Our target was the penicillinase repressor from Bacillota, a DNA-binding protein that regulates beta-lactamase production. The site was a surface where helices meet a set of strands and their connecting loops, and the binder was a nanobody of 118 residues.

The target sequence, possibly a single domain, was: MSLIKFTNRELKVMYILWESDRALTASEIFEFIGDNKFSIFSIQNALQSLLSKNAVAVASYTKVFKTTARKYKPAISSNDYAFMQFSQYYSPKESKSDIPNLVSTLIKSEGENIDKETLDELEKLIEIKKAQYKQAQEKNVRRPIDDNNLEHSDHNNH

The starting nanobody was: QVQLVESGGGLVQAGGSLRLSCAASGSTSPPYLMGWYRQAPGKQRDFLAVILVNGRTQYADSVKGRFTISRDNAKNTAYLQMNSLKVEDTAVYYCAADQGDGPPQIYWGQGTQVTVSS

Modelled complex:
């Protein structure tokens, strides 16, 4: 998973898009930000950068007089971004993981709204990892097992 | 492919005026955004003004009240009227445009030199 890093301007654009119930033009994003330190061209530059990072996408087009203008939507959710930032700092420990505590916390925050499909997806992920662990254990019968080889995902993309 | 050509630069005494023009070609519709930047030697390009296809404008604080941006959509041309010029306005002035349709891209002109003498 690639780590995405935003400038302050880019993050402000993302907040506007995450809060919007529709795709927005660059001019609309500029209006919602309302900060006179930003020009509409600087918002357009931020949008080009966010496109190159796959953080936003052009969702549709609208007419402004005789000219067509792009409308943008987020291509990652605010939760996706939060998980990317968390994964930058998470490191597997030699003997113990915080993953069960994190999952428990997220399940509690969902409350009674968590559905069976979500639980089934979590179970599937756990089963995949258990199978990977068994395979790694079988290949390393004659070598010490390094916790980083069994449980890592690529967290570092700076 | 959109191409931008600036004109109207030159030498002017402080307190004087210049009008820059930027003609856009290679498109069948007016650009969504047209604007002006400037770059003094050794500096970053600074935003000056922008005008949307619907006529709405925004100005940098440093030029508000002295510079006026306008456009003629029939000619695909933007203008920058610069009044009360100061020596610190000396720079290369660049036109910029975003067509609004197709790939998201800002197009830049070649630049025109403005020199304000004291």
């Amino acid at each position: 998973m690639s780590l995405i890093k935003f400038t302050n301007r880019e993050l402000k654009v993302m907040y506007i898009l995450w809060e919007s119930d529709r795709a927005l033009t660059a001019s609309e994003i500029f209006e919602f930000i309302g900060d006179n330190k930003f020009s509409i061209f600087s918002i357009q530059n931020a949008l080009q950068s966010l496109l190159s990072k796959n953080a936003v996408a052009v969702a549709s087009y609208t007419k402004v007089f005789k000219t067509t203008a792009r409308k943008y939507k987020p291509a990652i959710s605010s939760n996706d971004y939060a998980f990317m930032q968390f994964s930058q700092y998470y490191s597997p420990k030699e003997s113990k993981s915080d993953i069960p505590n994190l999952v428990s916390t997220l399940i509690k925050s969902e409350g009674e709204n968590i559905d069976k499909e979500t639980l089934d997806e979590l179970e599937k992920l756990i089963e995949i990892k258990k199978a990977q662990y068994k395979q790694a254990q079988e290949k390393n019968v004659r070598r010490p097992i390094d916790d980083n080889n069994l449980e890592h995902s690529d967290h570092n993309n700076h | 492919q959109v191409q931008l050509v600036e004109s109207g630069g030159g030498l002017v005494q402080a307190g004087g005026s210049l009008r820059l023009s930027c003609a856009a070609s290679g498109s069948t519709s007016p650009p969504y955004l047209m604007g002006w930047y400037r770059q003094a030697p050794g500096k970053q390009r600074d935003f000056l003004a922008v005008i949307l296809v619907n006529g709405r404008t925004q100005y940098a604080d440093s030029v508000k009240g002295r510079f006026t941006i306008s456009r003629d959509n029939a000619k695909n041309t933007a203008y920058l009227q610069m009044n009360s010029l100061k020596v610190e306005d000396t720079a290369v002035y660049y036109c910029a445009a975003d067509q609004g349709d197709g790939p998201p891209q800002i197009y830049w002109g070649q630049g025109t030199q403005v020199t304000v003498s004291s």

Residues are numbered sequentially along each chain, with no antibody numbering scheme. Every structure and outcome here was computed, and none was measured.

At the start, the nanobody's CDR loops and part of its framework surrounded a hydrophobic patch formed by target Ile40 and Phe41. CDR1 and CDR2 also reached the target's stretch from Val64 to Thr67, while CDR3 ran alongside target Thr68 and Arg70. Each round made one substitution in the baseline, meaning the best design so far.

## Round 1: V53T

We began in CDR2 with V53T, and the design ranked worse. Binder Val53 had rested against target Val64 and Thr67. Threonine kept the Thr67 contact but exchanged the packing against Val64 for a hydrogen bond to its backbone. The two side chains are similar in shape, so this spot probably preferred a methyl group to a hydroxyl, which must shed water to bind. Valine stayed.

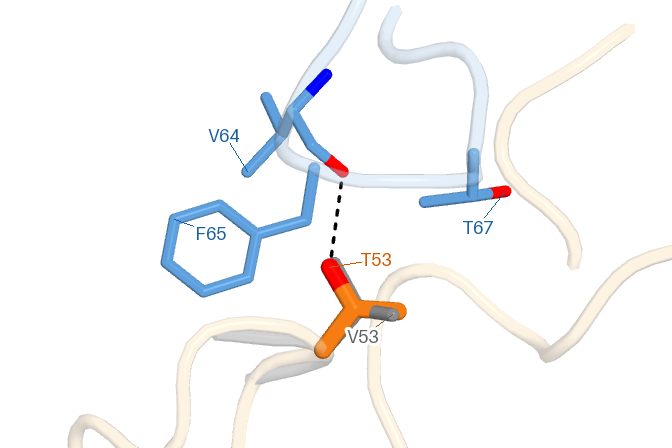
V53T is shown with the old side chain in gray, the new one in orange, and target Val64, Phe65 and Thr67 in blue. Throughout, dashed lines are the polar contacts of just the one model drawn; the text counts only contacts that most of the models share.

## Round 2: D98P

With D98P in CDR3, predicted affinity fell sharply. Binder Asp98 had formed a salt bridge with target Arg70 and a hydrogen bond with target Gln44. The variant could not be placed reliably on the target, so its contacts were unknown. Proline removes the charge and restricts the backbone, and either effect could have unsettled the loop. We kept aspartate.

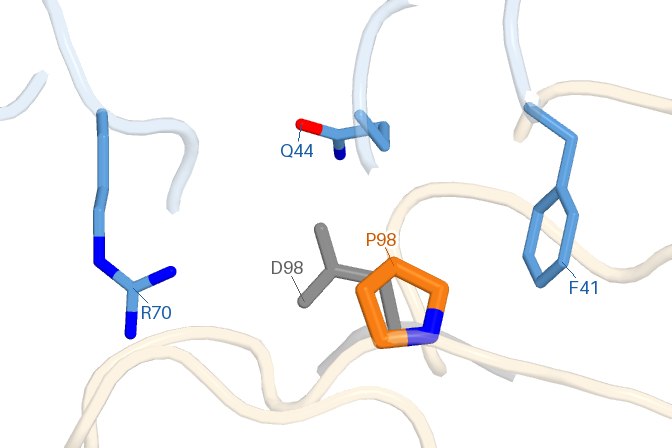
D98P is shown with target Phe41, Gln44 and Arg70.

## Round 3: P104Q

Further along CDR3, P104Q gave a poorer predicted binder. Binder Pro104 had lain against target Leu51 and Arg70, its backbone hydrogen-bonded to Gln48. Glutamine kept that packing and made hydrogen bonds to target Gln44, Arg70 and Tyr72. However, the bond to Gln48 disappeared, as did the one from binder Tyr32 to the backbone of target Ser27. The new polar contacts may not have repaid the loss of proline's rigidity, and the baseline was unchanged.

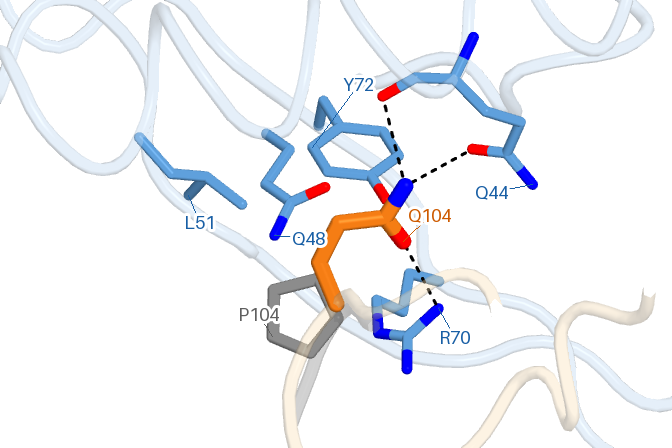
P104Q is shown with target Gln44, Gln48, Leu51, Arg70 and Tyr72.

## Round 4: L33F

Next came L33F in CDR1, and the modelled interface improved. Binder Leu33 had touched target Ile40 and Phe41, and phenylalanine extended that contact to Gln44. A broad aromatic ring plausibly suited this hydrophobic patch. The gain came despite lost hydrogen bonds from binder Gln58 to the backbone of target Ile40 and from binder Asp98 to target Gln44. Phe33 entered the baseline.

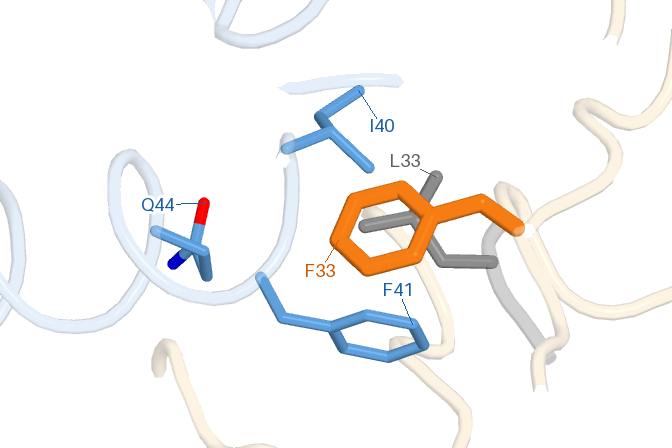
L33F is shown with target Ile40, Phe41 and Gln44.

## Round 5: N54D

In CDR2, N54D raised predicted affinity. Asparagine and aspartate both leaned on target Phe65, so the local contact did not explain the rise. Elsewhere, binder Tyr32 gained a hydrogen bond to target Ser27 and contact with Val64, while binder Arg56 and Pro104 lost some packing. The added negative charge or a small resettling of the loops may have helped. Asp54 was carried forward with Phe33.

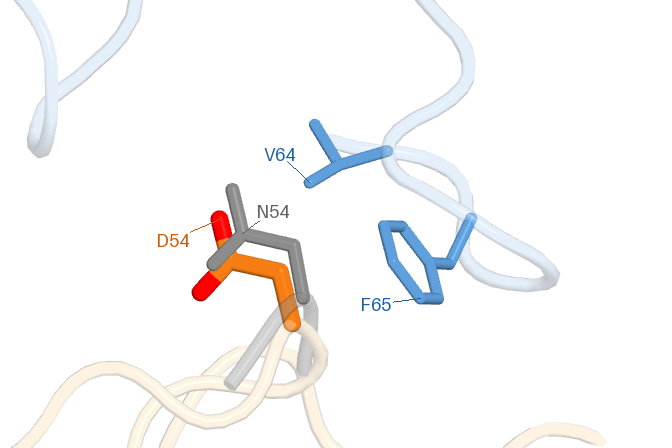
N54D is shown with target Val64 and Phe65.

## Round 6: G100L

Back in CDR3, G100L ranked far worse. Binder Gly100 had made a backbone-to-backbone hydrogen bond with target Arg70. Leucine lost that bond and only grazed target Thr68, Ala69 and Arg70. Having no side chain, glycine probably let the loop approach the target strand in a way leucine could not. New contacts from binder Tyr32 and Asp98 did not compensate, and glycine stayed.

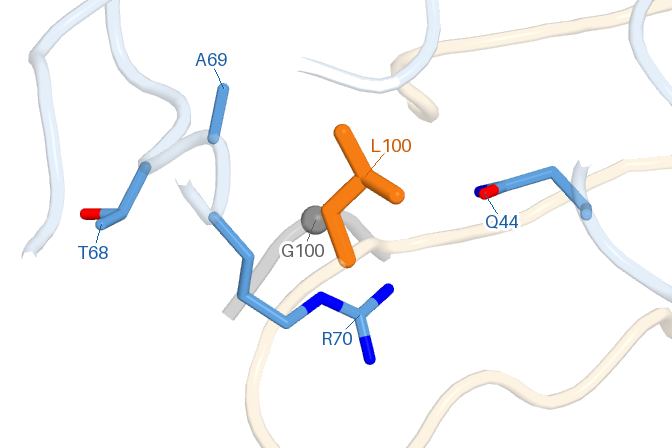
G100L is shown with target Gln44, Thr68, Ala69 and Arg70.

## Round 7: P31L

The CDR1 substitution P31L produced a better predicted binder. Neither proline nor leucine did more than brush target Thr67, but their neighbours gained contacts: binder Pro30 with target Lys66, and binder Tyr32 with target Ser27. The benefit therefore seemed indirect, perhaps because removing a proline let the loop settle more closely. Leu31 joined Phe33 and Asp54 in the baseline.

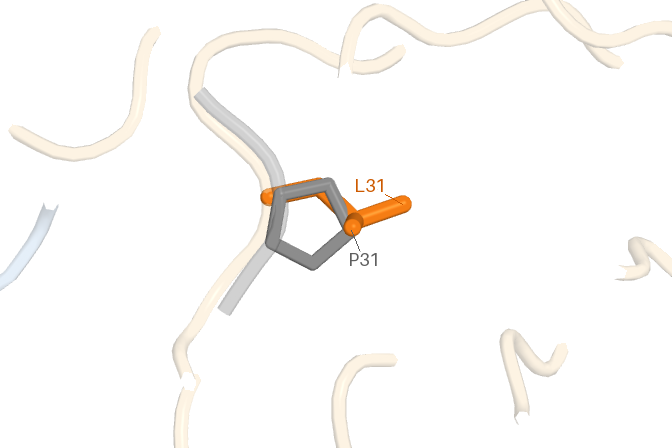
P31L is shown with no target residue near enough to be drawn.

## Round 8: D101S

With D101S in CDR3, predicted affinity hardly moved. Like aspartate, serine lay against target Tyr61 and Thr68, and its backbone hydrogen-bonded to Thr68 and Arg70. Those bonds did not use the binder's side chain, which probably explains why the charge was dispensable. The baseline kept Asp101.

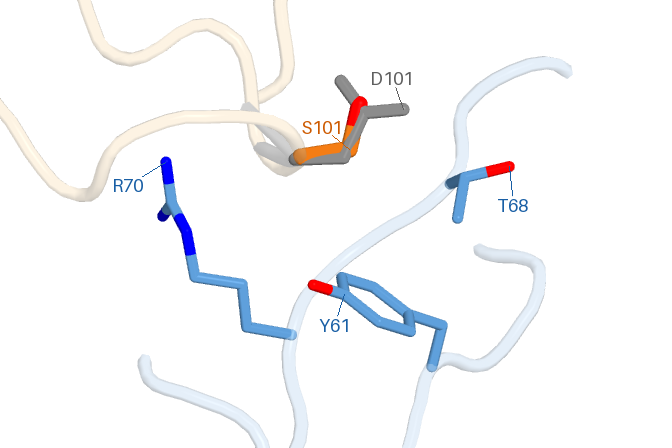
D101S is shown with target Tyr61, Thr68 and Arg70.

## Round 9: F33L

F33L put the original leucine back into CDR1, and the modelled interface deteriorated greatly. Leucine still reached target Ile40, Phe41 and Gln44, so its partners alone did not explain the drop. Around it, binder Tyr32 lost its hydrogen bond to target Thr25 and its packing against Ser27, and binder Phe47 lost contact with target Phe41. The hydrogen bonds given up in round 4 returned without rescuing the design. The ring may have helped seat the surrounding residues, and it was retained.

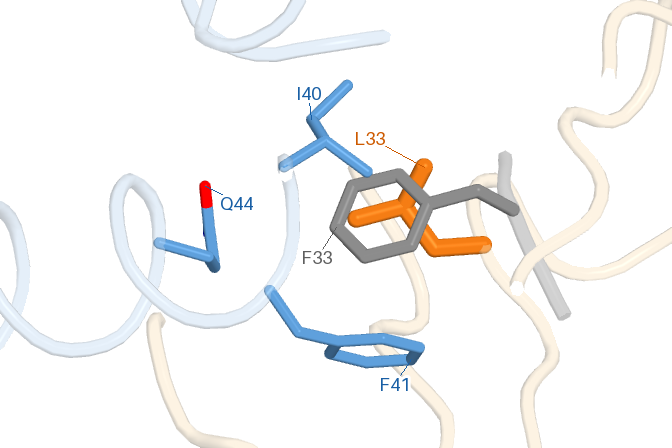
F33L is shown with target Ile40, Phe41 and Gln44.

## Round 10: F33M

At the same position, F33M ranked worse. Methionine met target Ile40 and Phe41 but no longer Gln44, and binder Tyr32 and Phe47 lost the same contacts as with leucine. A flexible hydrophobic chain apparently could not replace the flat, rigid ring, so Phe33 remained.

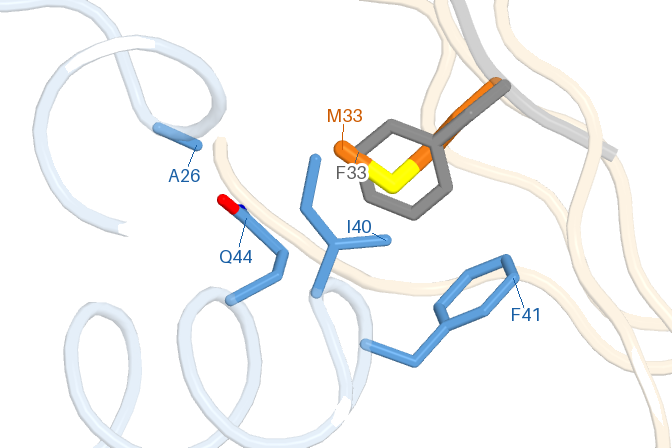
F33M is shown with target Ala26, Ile40, Phe41 and Gln44.

## Round 11: V50A

In CDR2, V50A left the ranking about the same. Binder Val50 had contacted target Ile40 and Phe41, whereas the shorter alanine reached only Phe41. Binder Gln58 regained its hydrogen bond to the backbone of target Ile40. Either that offset the lost packing or the packing had mattered little. Valine stayed.

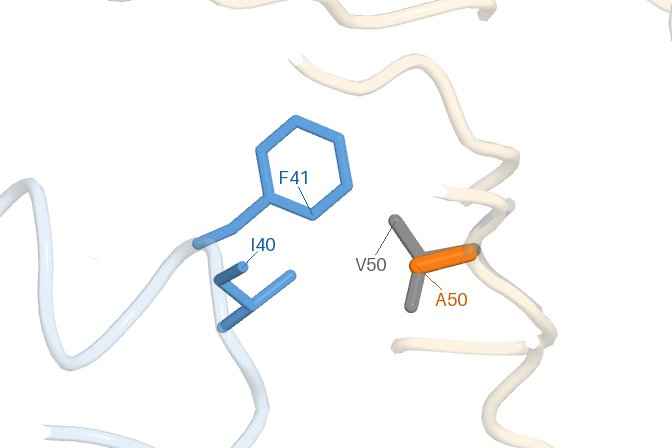
V50A is shown with target Ile40 and Phe41.

## Round 12: S29K

S29K in CDR1 gave a comparable predicted binder. Binder Ser29 had scarcely reached target Lys66, while the longer lysine lay against target Thr67 and hydrogen-bonded to Thr68. At the rim of the interface, such contacts may only just repay the cost of holding a flexible side chain still. The substitution was not kept.

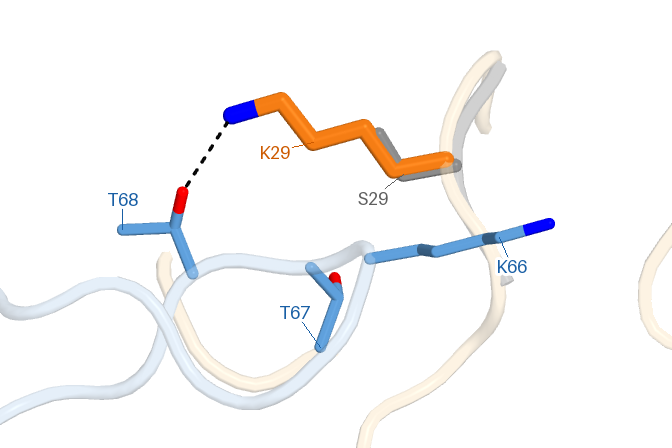
S29K is shown with target Lys66, Thr67 and Thr68.

## Round 13: D101G

Returning to CDR3, D101G made no appreciable difference to predicted affinity. Glycine gave up aspartate's packing against target Tyr61 and Thr68 but preserved the backbone hydrogen bonds to Thr68 and Arg70. Together with the serine result, this suggested that the position worked mainly through its backbone. Asp101 again stayed.

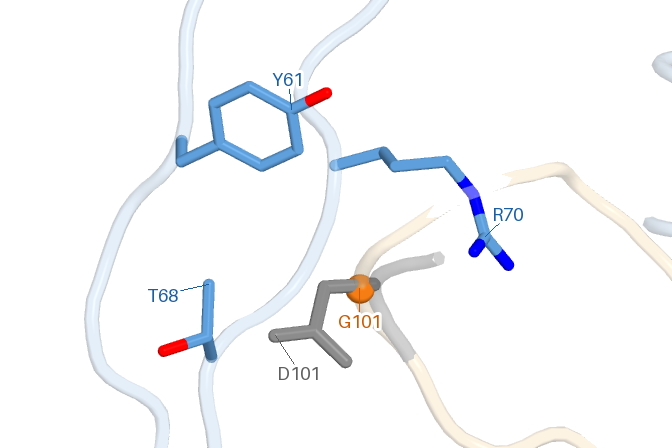
D101G is shown with target Tyr61, Thr68 and Arg70.

## Round 14: F33N

With F33N in CDR1, predicted affinity fell. The small, polar asparagine touched only target Ile40, losing Phe41 and Gln44, and binder Pro30 and Tyr32 lost hydrogen bonds to the target. Yet leucine had suffered the larger fall, so hydrophobicity alone could not account for this position. The aromatic shape seemed the likelier advantage, and we kept Phe33.

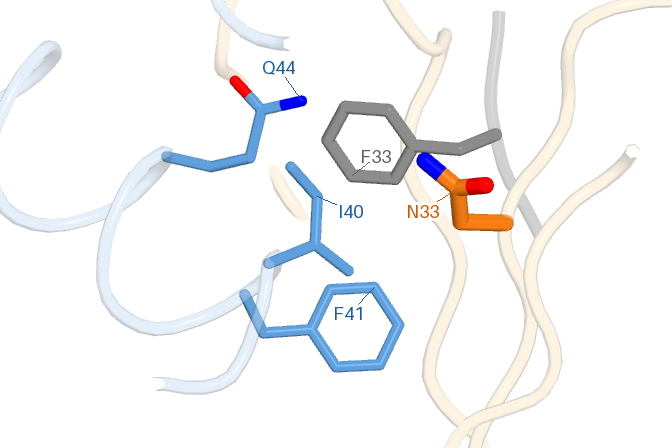
F33N is shown with target Ile40, Phe41 and Gln44.

## Round 15: V50F

V50F in CDR2 ranked about level with the baseline. Phenylalanine kept valine's contacts with target Ile40 and Phe41 and added target Phe30. Meanwhile, binder Leu52 shifted from target Ile40 to Ser27, and binder Gln58 lost its hydrogen bond to the backbone of target Phe38. The position thus seemed to accommodate both smaller and larger hydrophobic side chains without net gain. Val50 remained.

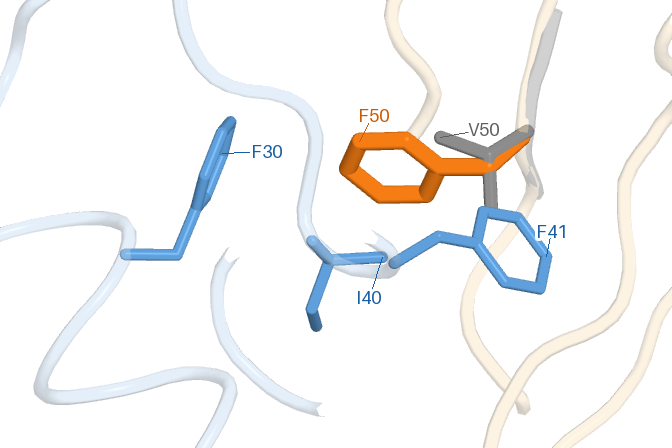
V50F is shown with target Phe30, Ile40 and Phe41.

## Round 16: I106L

After I106L in CDR3, the modelled interface was essentially as good as before. Both isomers sat against target Phe41 and Gln44, which suggested that the branching of this hydrophobic side chain mattered little. The baseline kept isoleucine.

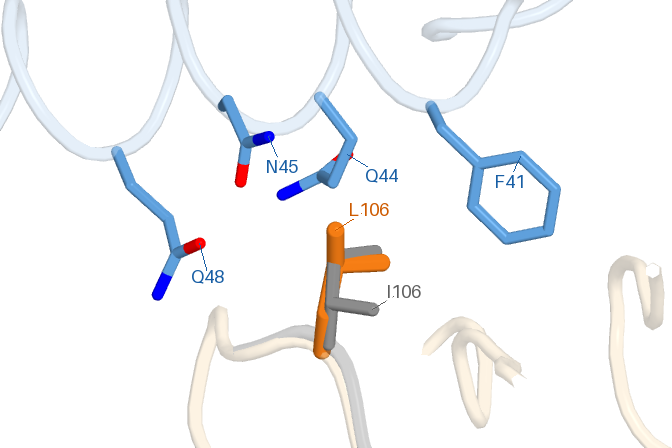
I106L is shown with target Phe41, Gln44, Asn45 and Gln48.

## Round 17: P30F

P30F in CDR1 gave a poorer predicted binder. The new phenylalanine preserved proline's contact with target Lys66 and its backbone hydrogen bond to Thr67, but binder Tyr32 lost its packing against target Ser27. The larger ring found no new partner, and proline may have helped hold the loop in shape. Pro30 stayed.

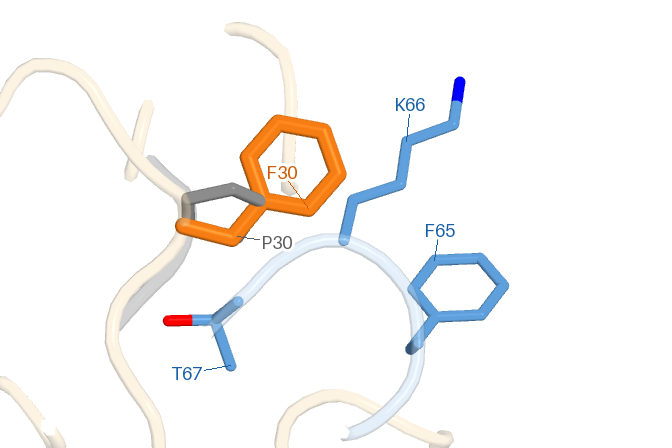
P30F is shown with target Phe65, Lys66 and Thr67.

## The resulting design

The best design was the baseline from round 7, carrying P31L, L33F and N54D. It ranked far better than the starting nanobody, and its interface was predicted with confidence.

Its sequence was: QVQLVESGGGLVQAGGSLRLSCAASGSTSPLYFMGWYRQAPGKQRDFLAVILVDGRTQYADSVKGRFTISRDNAKNTAYLQMNSLKVEDTAVYYCAADQGDGPPQIYWGQGTQVTVSS

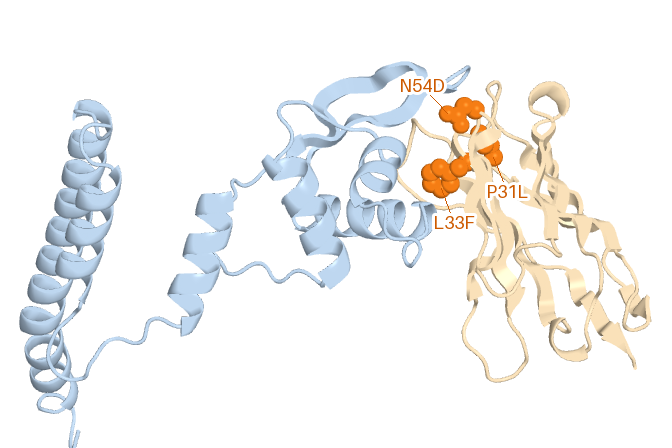
The whole final complex is shown with the target in pale blue, the binder in pale orange, and the side chains that differ from the start as orange spheres.

So what did this target want from a binder? The predictions favored a hydrophobic surround for target Ile40 and Phe41, with phenylalanine at binder position 33 ahead of leucine, methionine and asparagine. Binder Tyr37, Phe47, Val50, Leu52, Ala96 and Ile106 completed that surface, and positions 50 and 106 tolerated the other hydrophobic residues tried.

Along target Thr68 and Arg70, the predictions favored a close-fitting CDR3 backbone, with glycine at binder position 100, proline at 104, and aspartate at 98 opposite the arginine. The side chain at 101 mattered little. In the other binder loops, they favored proline at 30, leucine over proline at 31, valine over threonine at 53, and aspartate over asparagine at 54. Binder Tyr32 hydrogen-bonded to target Thr25 and Ser27, and binder Arg56 paired with target Glu31, though neither position was varied.

The changes to avoid, on these predictions, were losing the ring at binder position 33, adding bulk at 100, placing proline at 98, and trading a fitted nonpolar side chain for new hydrogen bonds at 53 or 104.